Mutations at the interface between a nanobody and TusB

The target was protein TusB from Endozoicomonadaceae bacterium Pac_P3-11-1.

Target sequence: MNTLHIVNKPGSPLALCQRAILPDDGILFIEDGVYCIKENLDDMKNLTQEQSIYCLKTDCQARGIVTIHPHISVIDYDIFVTLSCQYDQVISWF

Starting nanobody, numbered sequentially along the chain: QVQLVESGGGLVQAGGSLRLSCAASGSDFGEYTMGWYRQAPGKQRELVAAILAKGPKVYADSVKGRFTLSRDNAKNTVYLQMNSLKPEDTAVYYCNVQGLDDYWGQGTQVTVSS

Computed backbone of the complex, before any changes:
């Protein structure tokens, strides 16, 4: 069983997600959550080796994000919807 | 600087097969999402399949089980094997490389006759 975790902002949602996430899980940053990919490396250190990491392109563009760690997949909304159907469950951390 | 060249489209009878290719130049795209979108006349562009750099392959429900996407990182090329083609698959197929900026090919026509 694998889970897609959706995080919409930094802080507690990310922290709680990091405590729950498992090696075969994915994490998707949306809305203000995309700032997590530009913020402190400590926020990202538990995610760098085993999980698939995604961010929503339109949310990044809307927030002026111009560089992203190369291990993070930037995806559009069509890929997001299709991708979410391929995980066994989806958990939102808002 | 990035250029995408599609090939392999054409006319085929229903039930037939085609293999689309998309060669990317101008950078190493092994860490990018690459894939195929299509647009039929009078419809919006839709995702067909994508291969994520660090994630799974994704397929639209309408093509799952019939289409297979593959990537050759040494050649910066993605391939879409399309089997059991239906008239509903008729569209212009566009190669896409996705990051914060998108790169698109010119499109290749696929026509499936009944």
């Amino acid at each position: 069983m694998n889970t897609l975790h959706i995080v919409n902002k930094p802080g507690s949602p990310l922290a709680l997600c990091q405590r729950a996430i498992l090696p075969d899980d994915g994490i998707l940053f949306i809305e203000d959550g995309v700032y997590c990919i530009k913020e402190n490396l400590d926020d990202m250190k538990n995610l760098t080796q085993e999980q698939s990491i995604y961010c929503l392109k339109t949310d990044c563009q809307a927030r002026g994000i111009v560089t992203i760690h190369p291990h993070i997949s930037v995806i559009d909304y069509d890929i997001f919807v299709t991708l979410s159907c391929q995980y066994d469950q989806v958990i939102s951390w808002f | 600087q990035v250029q995408l060249v599609e090939s392999g489209g054409g006319l085929v009878q229903a039930g037939g097969s085609l293999r689309l290719s998309c060669a990317a130049s101008g950078s190493d795209f092994g860490e990018y999402t690459m894939g195929w979108y299509r647009q039929a006349p009078g419809k919006q562009r839709e995702l067909v399949a994508a291969i994520l750099a660090k994630g799974p392959k994704v397929y639209a429900d309408s093509v799952k089980g019939r289409f297979t996407l593959s990537r050759d990182n040494a050649k910066n090329t993605v391939y879409l094997q399309m089997n059991s083609l239906k008239p509903e698959d008729t569209a212009v197929y566009y190669c896409n490389v996705q990051g914060l900026d998108d790169y698109w090919g010119q499109g290749t026509q696929v026509t499936v006759s009944s």

All structures and outcomes described here were computed predictions, and none was tested by experiment.

The first design introduced T33->I + A53->L into CDR1 and CDR2 of the starting nanobody. T33 had only grazed target S73, V74 and I79, and A53 had grazed S73. The result was a predicted gain. I33 packed against target S73, while L53 lay along target H71, I72 and S73 and made a backbone hydrogen bond to S73. The larger side chains probably filled space better, although their contributions could not be separated. This design became the template, the best design so far and the base for further mutations.

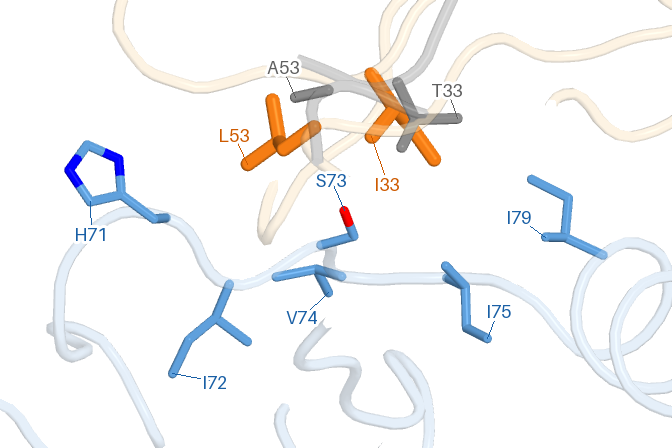
T33->I + A53->L, with old side chains in gray, new ones in orange, and target H71 to I75 and I79 in blue. Each close-up shows one of several predicted models, with close polar atoms joined by dashes; the text goes by what most predictions agree on, which may be fewer bonds.

A50->L + K54->F altered CDR2, where A50 rested on target I79 and K54 contacted target S52 and the backbone of Q49. A large predicted loss followed. The nanobody could no longer be placed reliably on TusB, so no contacts were available to explain it.

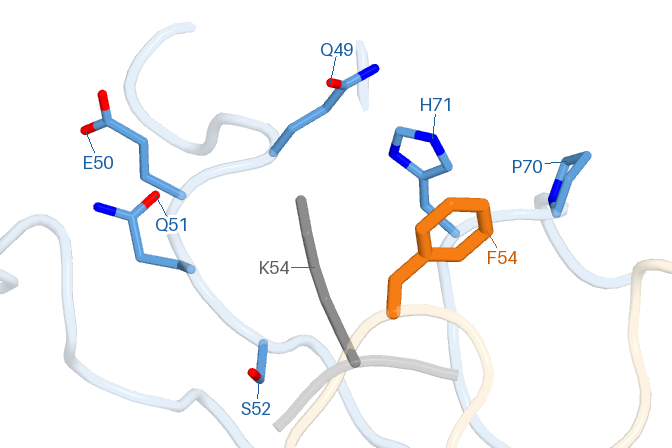
K54->F beside target Q49, S52 and H71.

G99->R replaced a CDR3 glycine that lightly touched target K57 and V74. It produced a predicted gain and entered the template. R99 packed against target I68 and V74, hydrogen-bonded to the backbone of I68, H69 and I72, and bonded to target K57 through its own backbone. Its long side chain apparently used a surface beyond the reach of glycine.

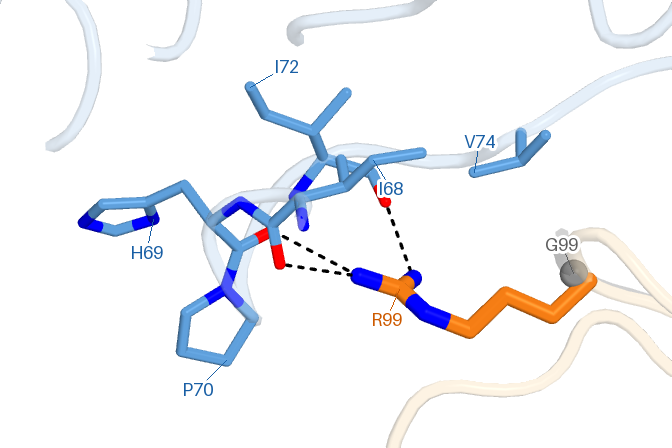
G99->R beside target I68, H69, I72 and V74.

L52->N + D102->E changed a CDR2 leucine lying against target Y54 and L83 and a CDR3 aspartate salt-bridged to target K57. The pair gave a predicted loss. E102 kept the bridge, whereas N52 exchanged its packing for a hydrogen bond to target S73, and binder I33 and L53 lost their contacts with that serine. The missing nonpolar packing was a likely cause.

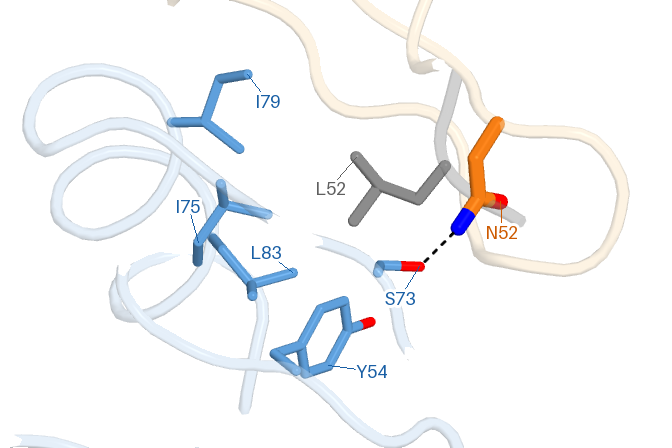
L52->N beside target Y54, S73 and L83.

D102->S removed the charge from that bridge to target K57. The prediction was essentially unchanged. S102 scarcely reached the lysine, suggesting that the bridge contributed little, as is common for ion pairs exposed to water.

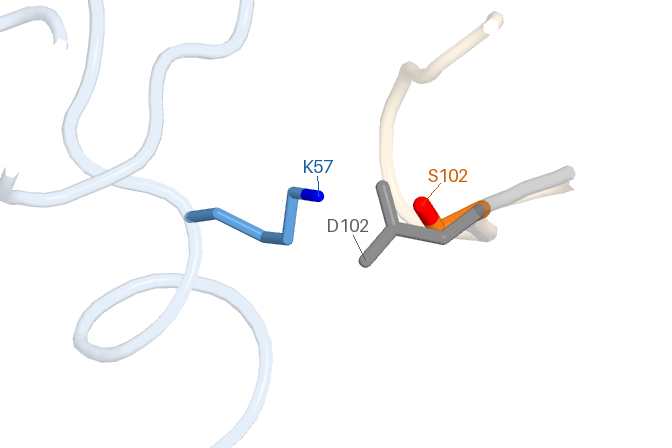
D102->S beside target K57.

G55->A + R99->Y replaced a CDR2 glycine whose backbone bonded to target S52, along with the arginine that contacted target I68, V74 and the nearby backbone. Neither a gain nor a loss was predicted. A55 met target Y54, and Y99 kept the packing on target I68 and V74 without the hydrogen bonds, which therefore seemed dispensable.

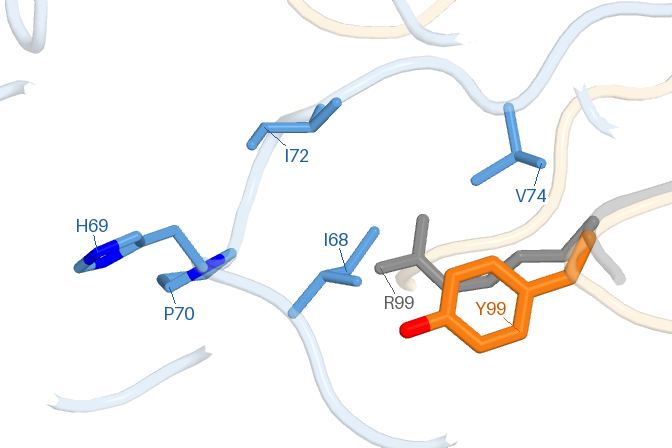
R99->Y beside target I68, I72 and V74.

In CDR2, L53->T + P56->H changed a leucine that engaged target S73 and a proline seated on target L83 and Y87. The design was predicted to be about level with the template. T53 added a hydrogen bond to target S73, while H56 found no stable partner, so the effects may have cancelled.

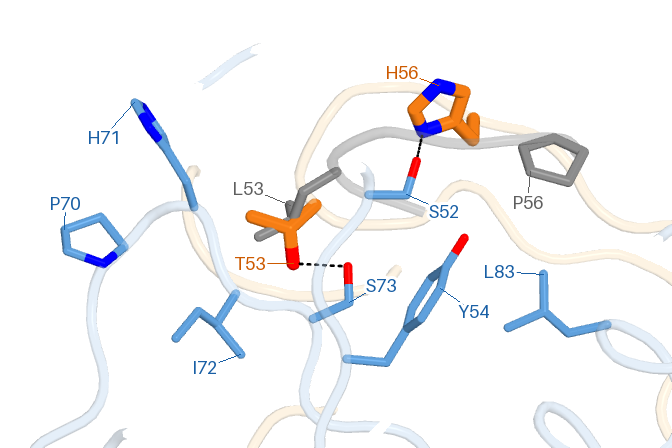
L53->T + P56->H beside target Y54, S73 and L83.

Q98->L + D102->A made two CDR3 positions nonpolar. Q98 had hydrogen-bonded to target K57 and D76, and D102 had paired with the same lysine. The predicted loss was large. L98 reached target I79, but the hydrogen bonds were gone and A102 only brushed the lysine. Because serine had been tolerated at binder position 102, losing the glutamine probably mattered more.

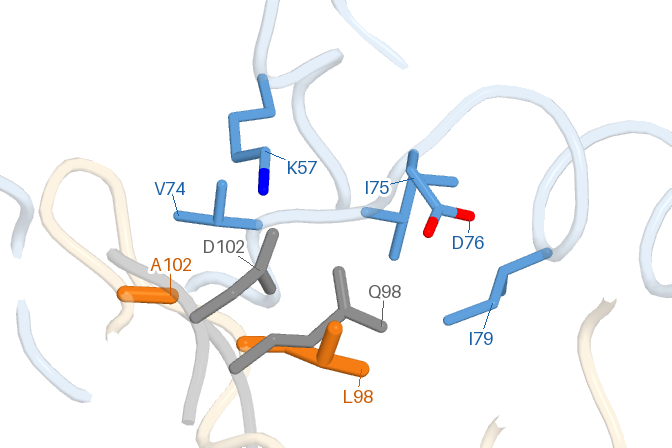
Q98->L + D102->A beside target K57, D76 and I79.

P56->G + L100->K removed the proline on target L83 and Y87 and a CDR3 leucine that packed against target V66 and I68, its backbone bonded to target Q61. This brought a large predicted loss. G56 had no lasting contact, and K100 only skimmed target Q61 and V66. A charge probably suited this nonpolar patch poorly, though glycine may also have loosened CDR2.

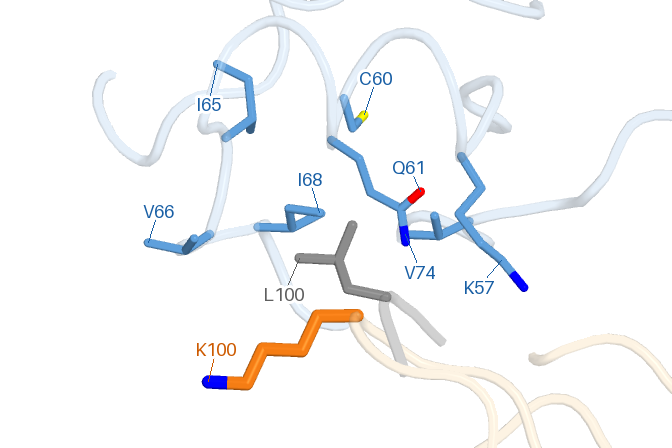
L100->K beside target Q61, V66 and I68.

R99->H altered only the arginine that lay on target I68 and V74 and bonded to the adjacent backbone. No appreciable change was predicted. H99 retained the packing without those hydrogen bonds, again pointing to packing as the useful feature at this position.

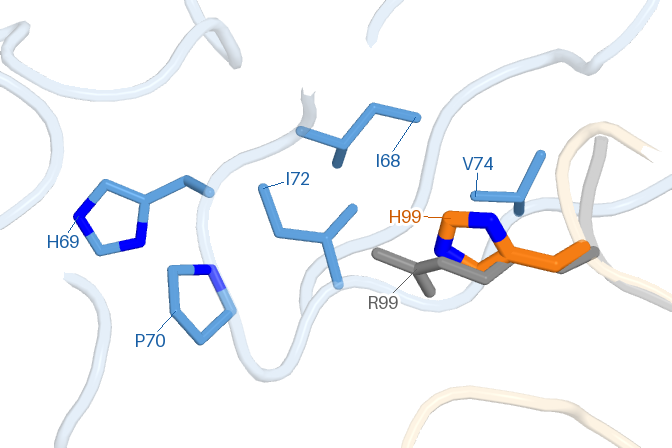
R99->H beside target I68, H69 and V74.

G55->S + L100->R replaced the glycine bonded to target S52 and the leucine on target V66 and I68. The outcome was a large predicted loss. S55 packed against and hydrogen-bonded to target Y54. R100 kept its contacts with target Q61 and V66 but lost I68. As with lysine, charge on a hydrophobic surface was the likely problem, although neither mutation was tested alone.

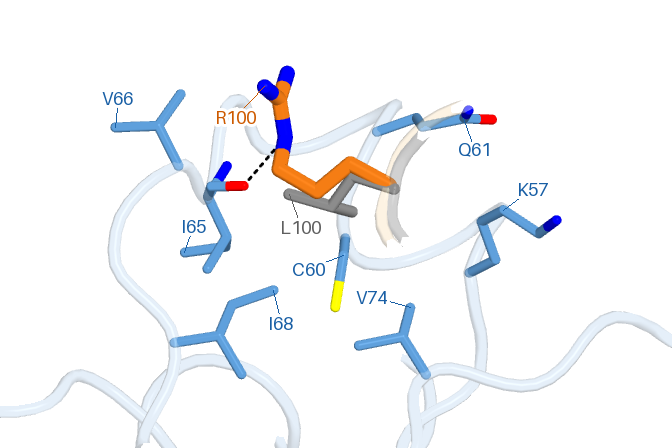
L100->R beside target Q61, V66 and I68.

Y59->T + Q98->I changed a CDR2 tyrosine in faint contact with target T82 and Q86, and the glutamine bonded to target K57 and D76. A large loss was predicted. T59 remained peripheral, and I98, like leucine before it, traded the hydrogen bonds for packing on target I79. The two charged target residues appeared to need a polar partner.

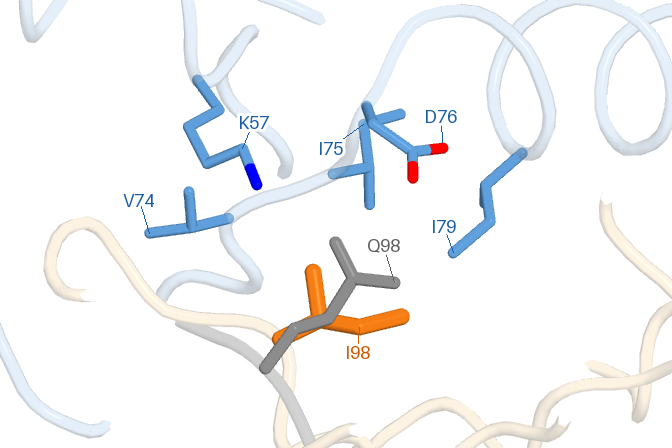
Q98->I beside target K57, D76 and I79.

D102->E, now on its own, lengthened the acid paired with target K57. The prediction held steady. E102 preserved the salt bridge, which implied that L52->N had caused the earlier predicted loss when the two were combined.

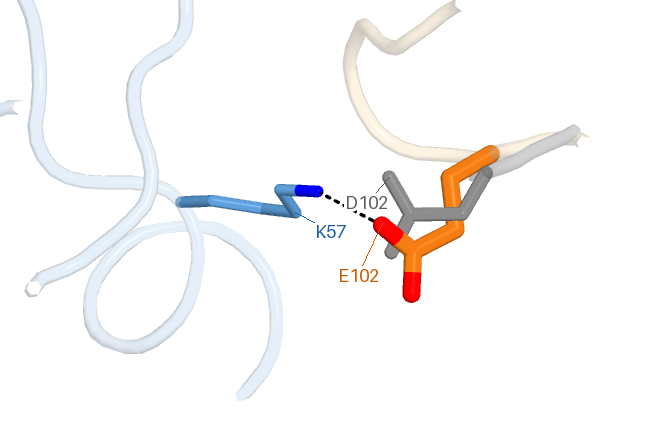
D102->E beside target K57.

P56->H + R99->K replaced the proline on target L83 and Y87 and the arginine on target I68 and V74. Together they led to a predicted loss. H56 hydrogen-bonded to target Y54, while K99 kept target K57 and V74 but gave up I68 and the bonds to the neighboring backbone. Reduced packing at either position could have been responsible.

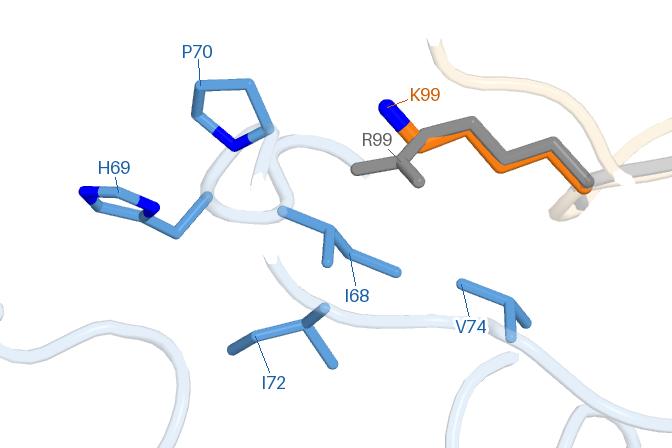
R99->K beside target I68, I72 and V74.

R99->N put a short amide in place of the arginine spanning target I68 and V74. This design showed a predicted loss. N99 hydrogen-bonded to the backbone of target I72 and V74 and still packed on V74, but not on I68. Arginine, tyrosine and histidine had all reached that isoleucine, whereas lysine and asparagine had not, so covering it seemed to matter in this template.

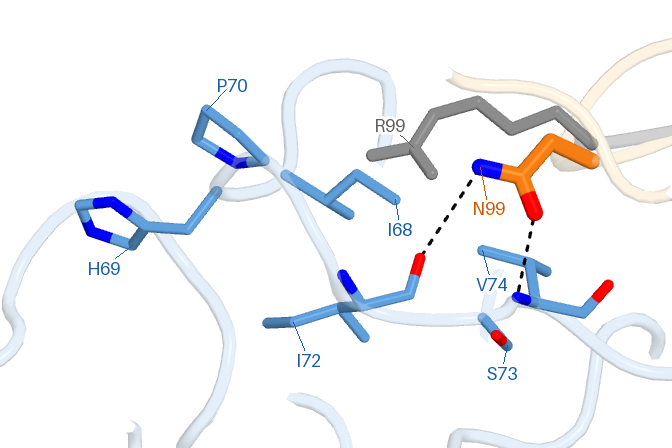
R99->N beside target I68, I72 and V74.

I33->E + L100->F changed the CDR1 isoleucine lying on target S73 and I75 and the leucine on target V66 and I68. The combination was a predicted loss. F100 spread further, adding target C60, I65 and V74, while E33 hydrogen-bonded to target S73 but left I75. Placing a carboxylate near that nonpolar residue may have outweighed any benefit from the ring.

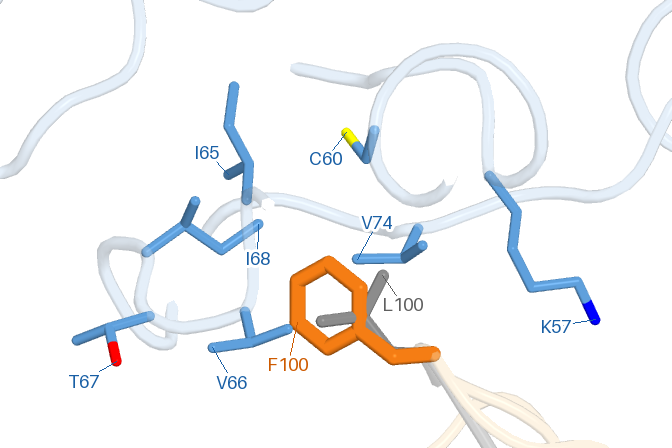
L100->F beside target C60, I65, V66, I68 and V74.

Y59->F + L100->F combined the same replacement of the leucine on target V66 and I68 with removal of the hydroxyl from the tyrosine near target T82 and Q86. It yielded a predicted gain and became the template. F100 again covered target C60, I65, V66, I68 and V74, and F59 made a backbone hydrogen bond to target Q86, although binder R99 withdrew from target I68. Fuller coverage of the hydrophobic patch was a plausible reason, but neither mutation was isolated.

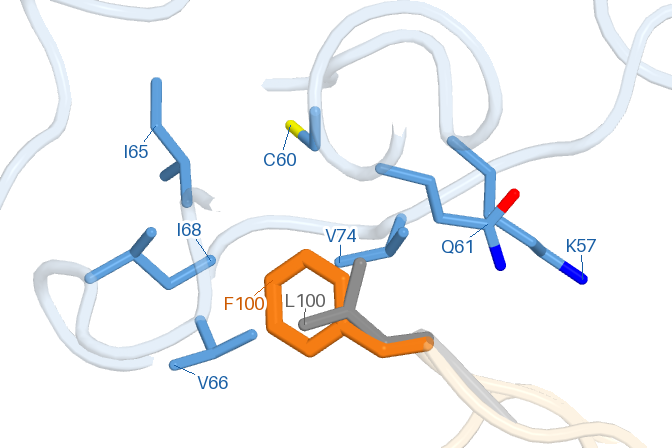
L100->F beside target C60, Q61, I65, V66 and I68.

This was the best design overall. It carried T33->I + A53->L + Y59->F + G99->R + L100->F, had a confidently modelled interface, and represented a large predicted gain over the starting nanobody.

Final sequence: QVQLVESGGGLVQAGGSLRLSCAASGSDFGEYIMGWYRQAPGKQRELVAAILLKGPKVFADSVKGRFTLSRDNAKNTVYLQMNSLKPEDTAVYYCNVQRFDDYWGQGTQVTVSS

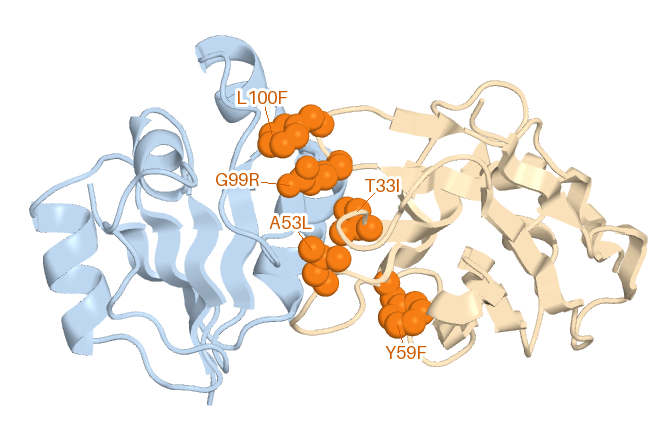
The final complex, with TusB in pale blue, the nanobody in pale orange and the mutated side chains as orange spheres.

Against TusB, the predictions favored a CDR3 with a large nonpolar residue at position 100, facing the patch around target V66 and I68, and glutamine at 98 to bond with target K57 and D76. Binder position 99 was best served by arginine or a ring that could reach target I68 and V74, while binder position 102 did not need its charge.

In CDR1 and CDR2, the predictions favored isoleucine at 33 together with leucine at 53 along the target strand around S73, and leucine at 52 against target Y54 and L83. Binder F59 was supported only in combination with F100. The framework contacts, binder Y37 with target D76 and binder L47 with target D78, I79 and T82, persisted but were never varied. The mutations to avoid, mostly inferred from pairs, were a positive charge at binder position 100, an aliphatic residue at 98, asparagine at 52 or 99, glutamate at 33, and the combinations A50->L + K54->F and P56->H + R99->K.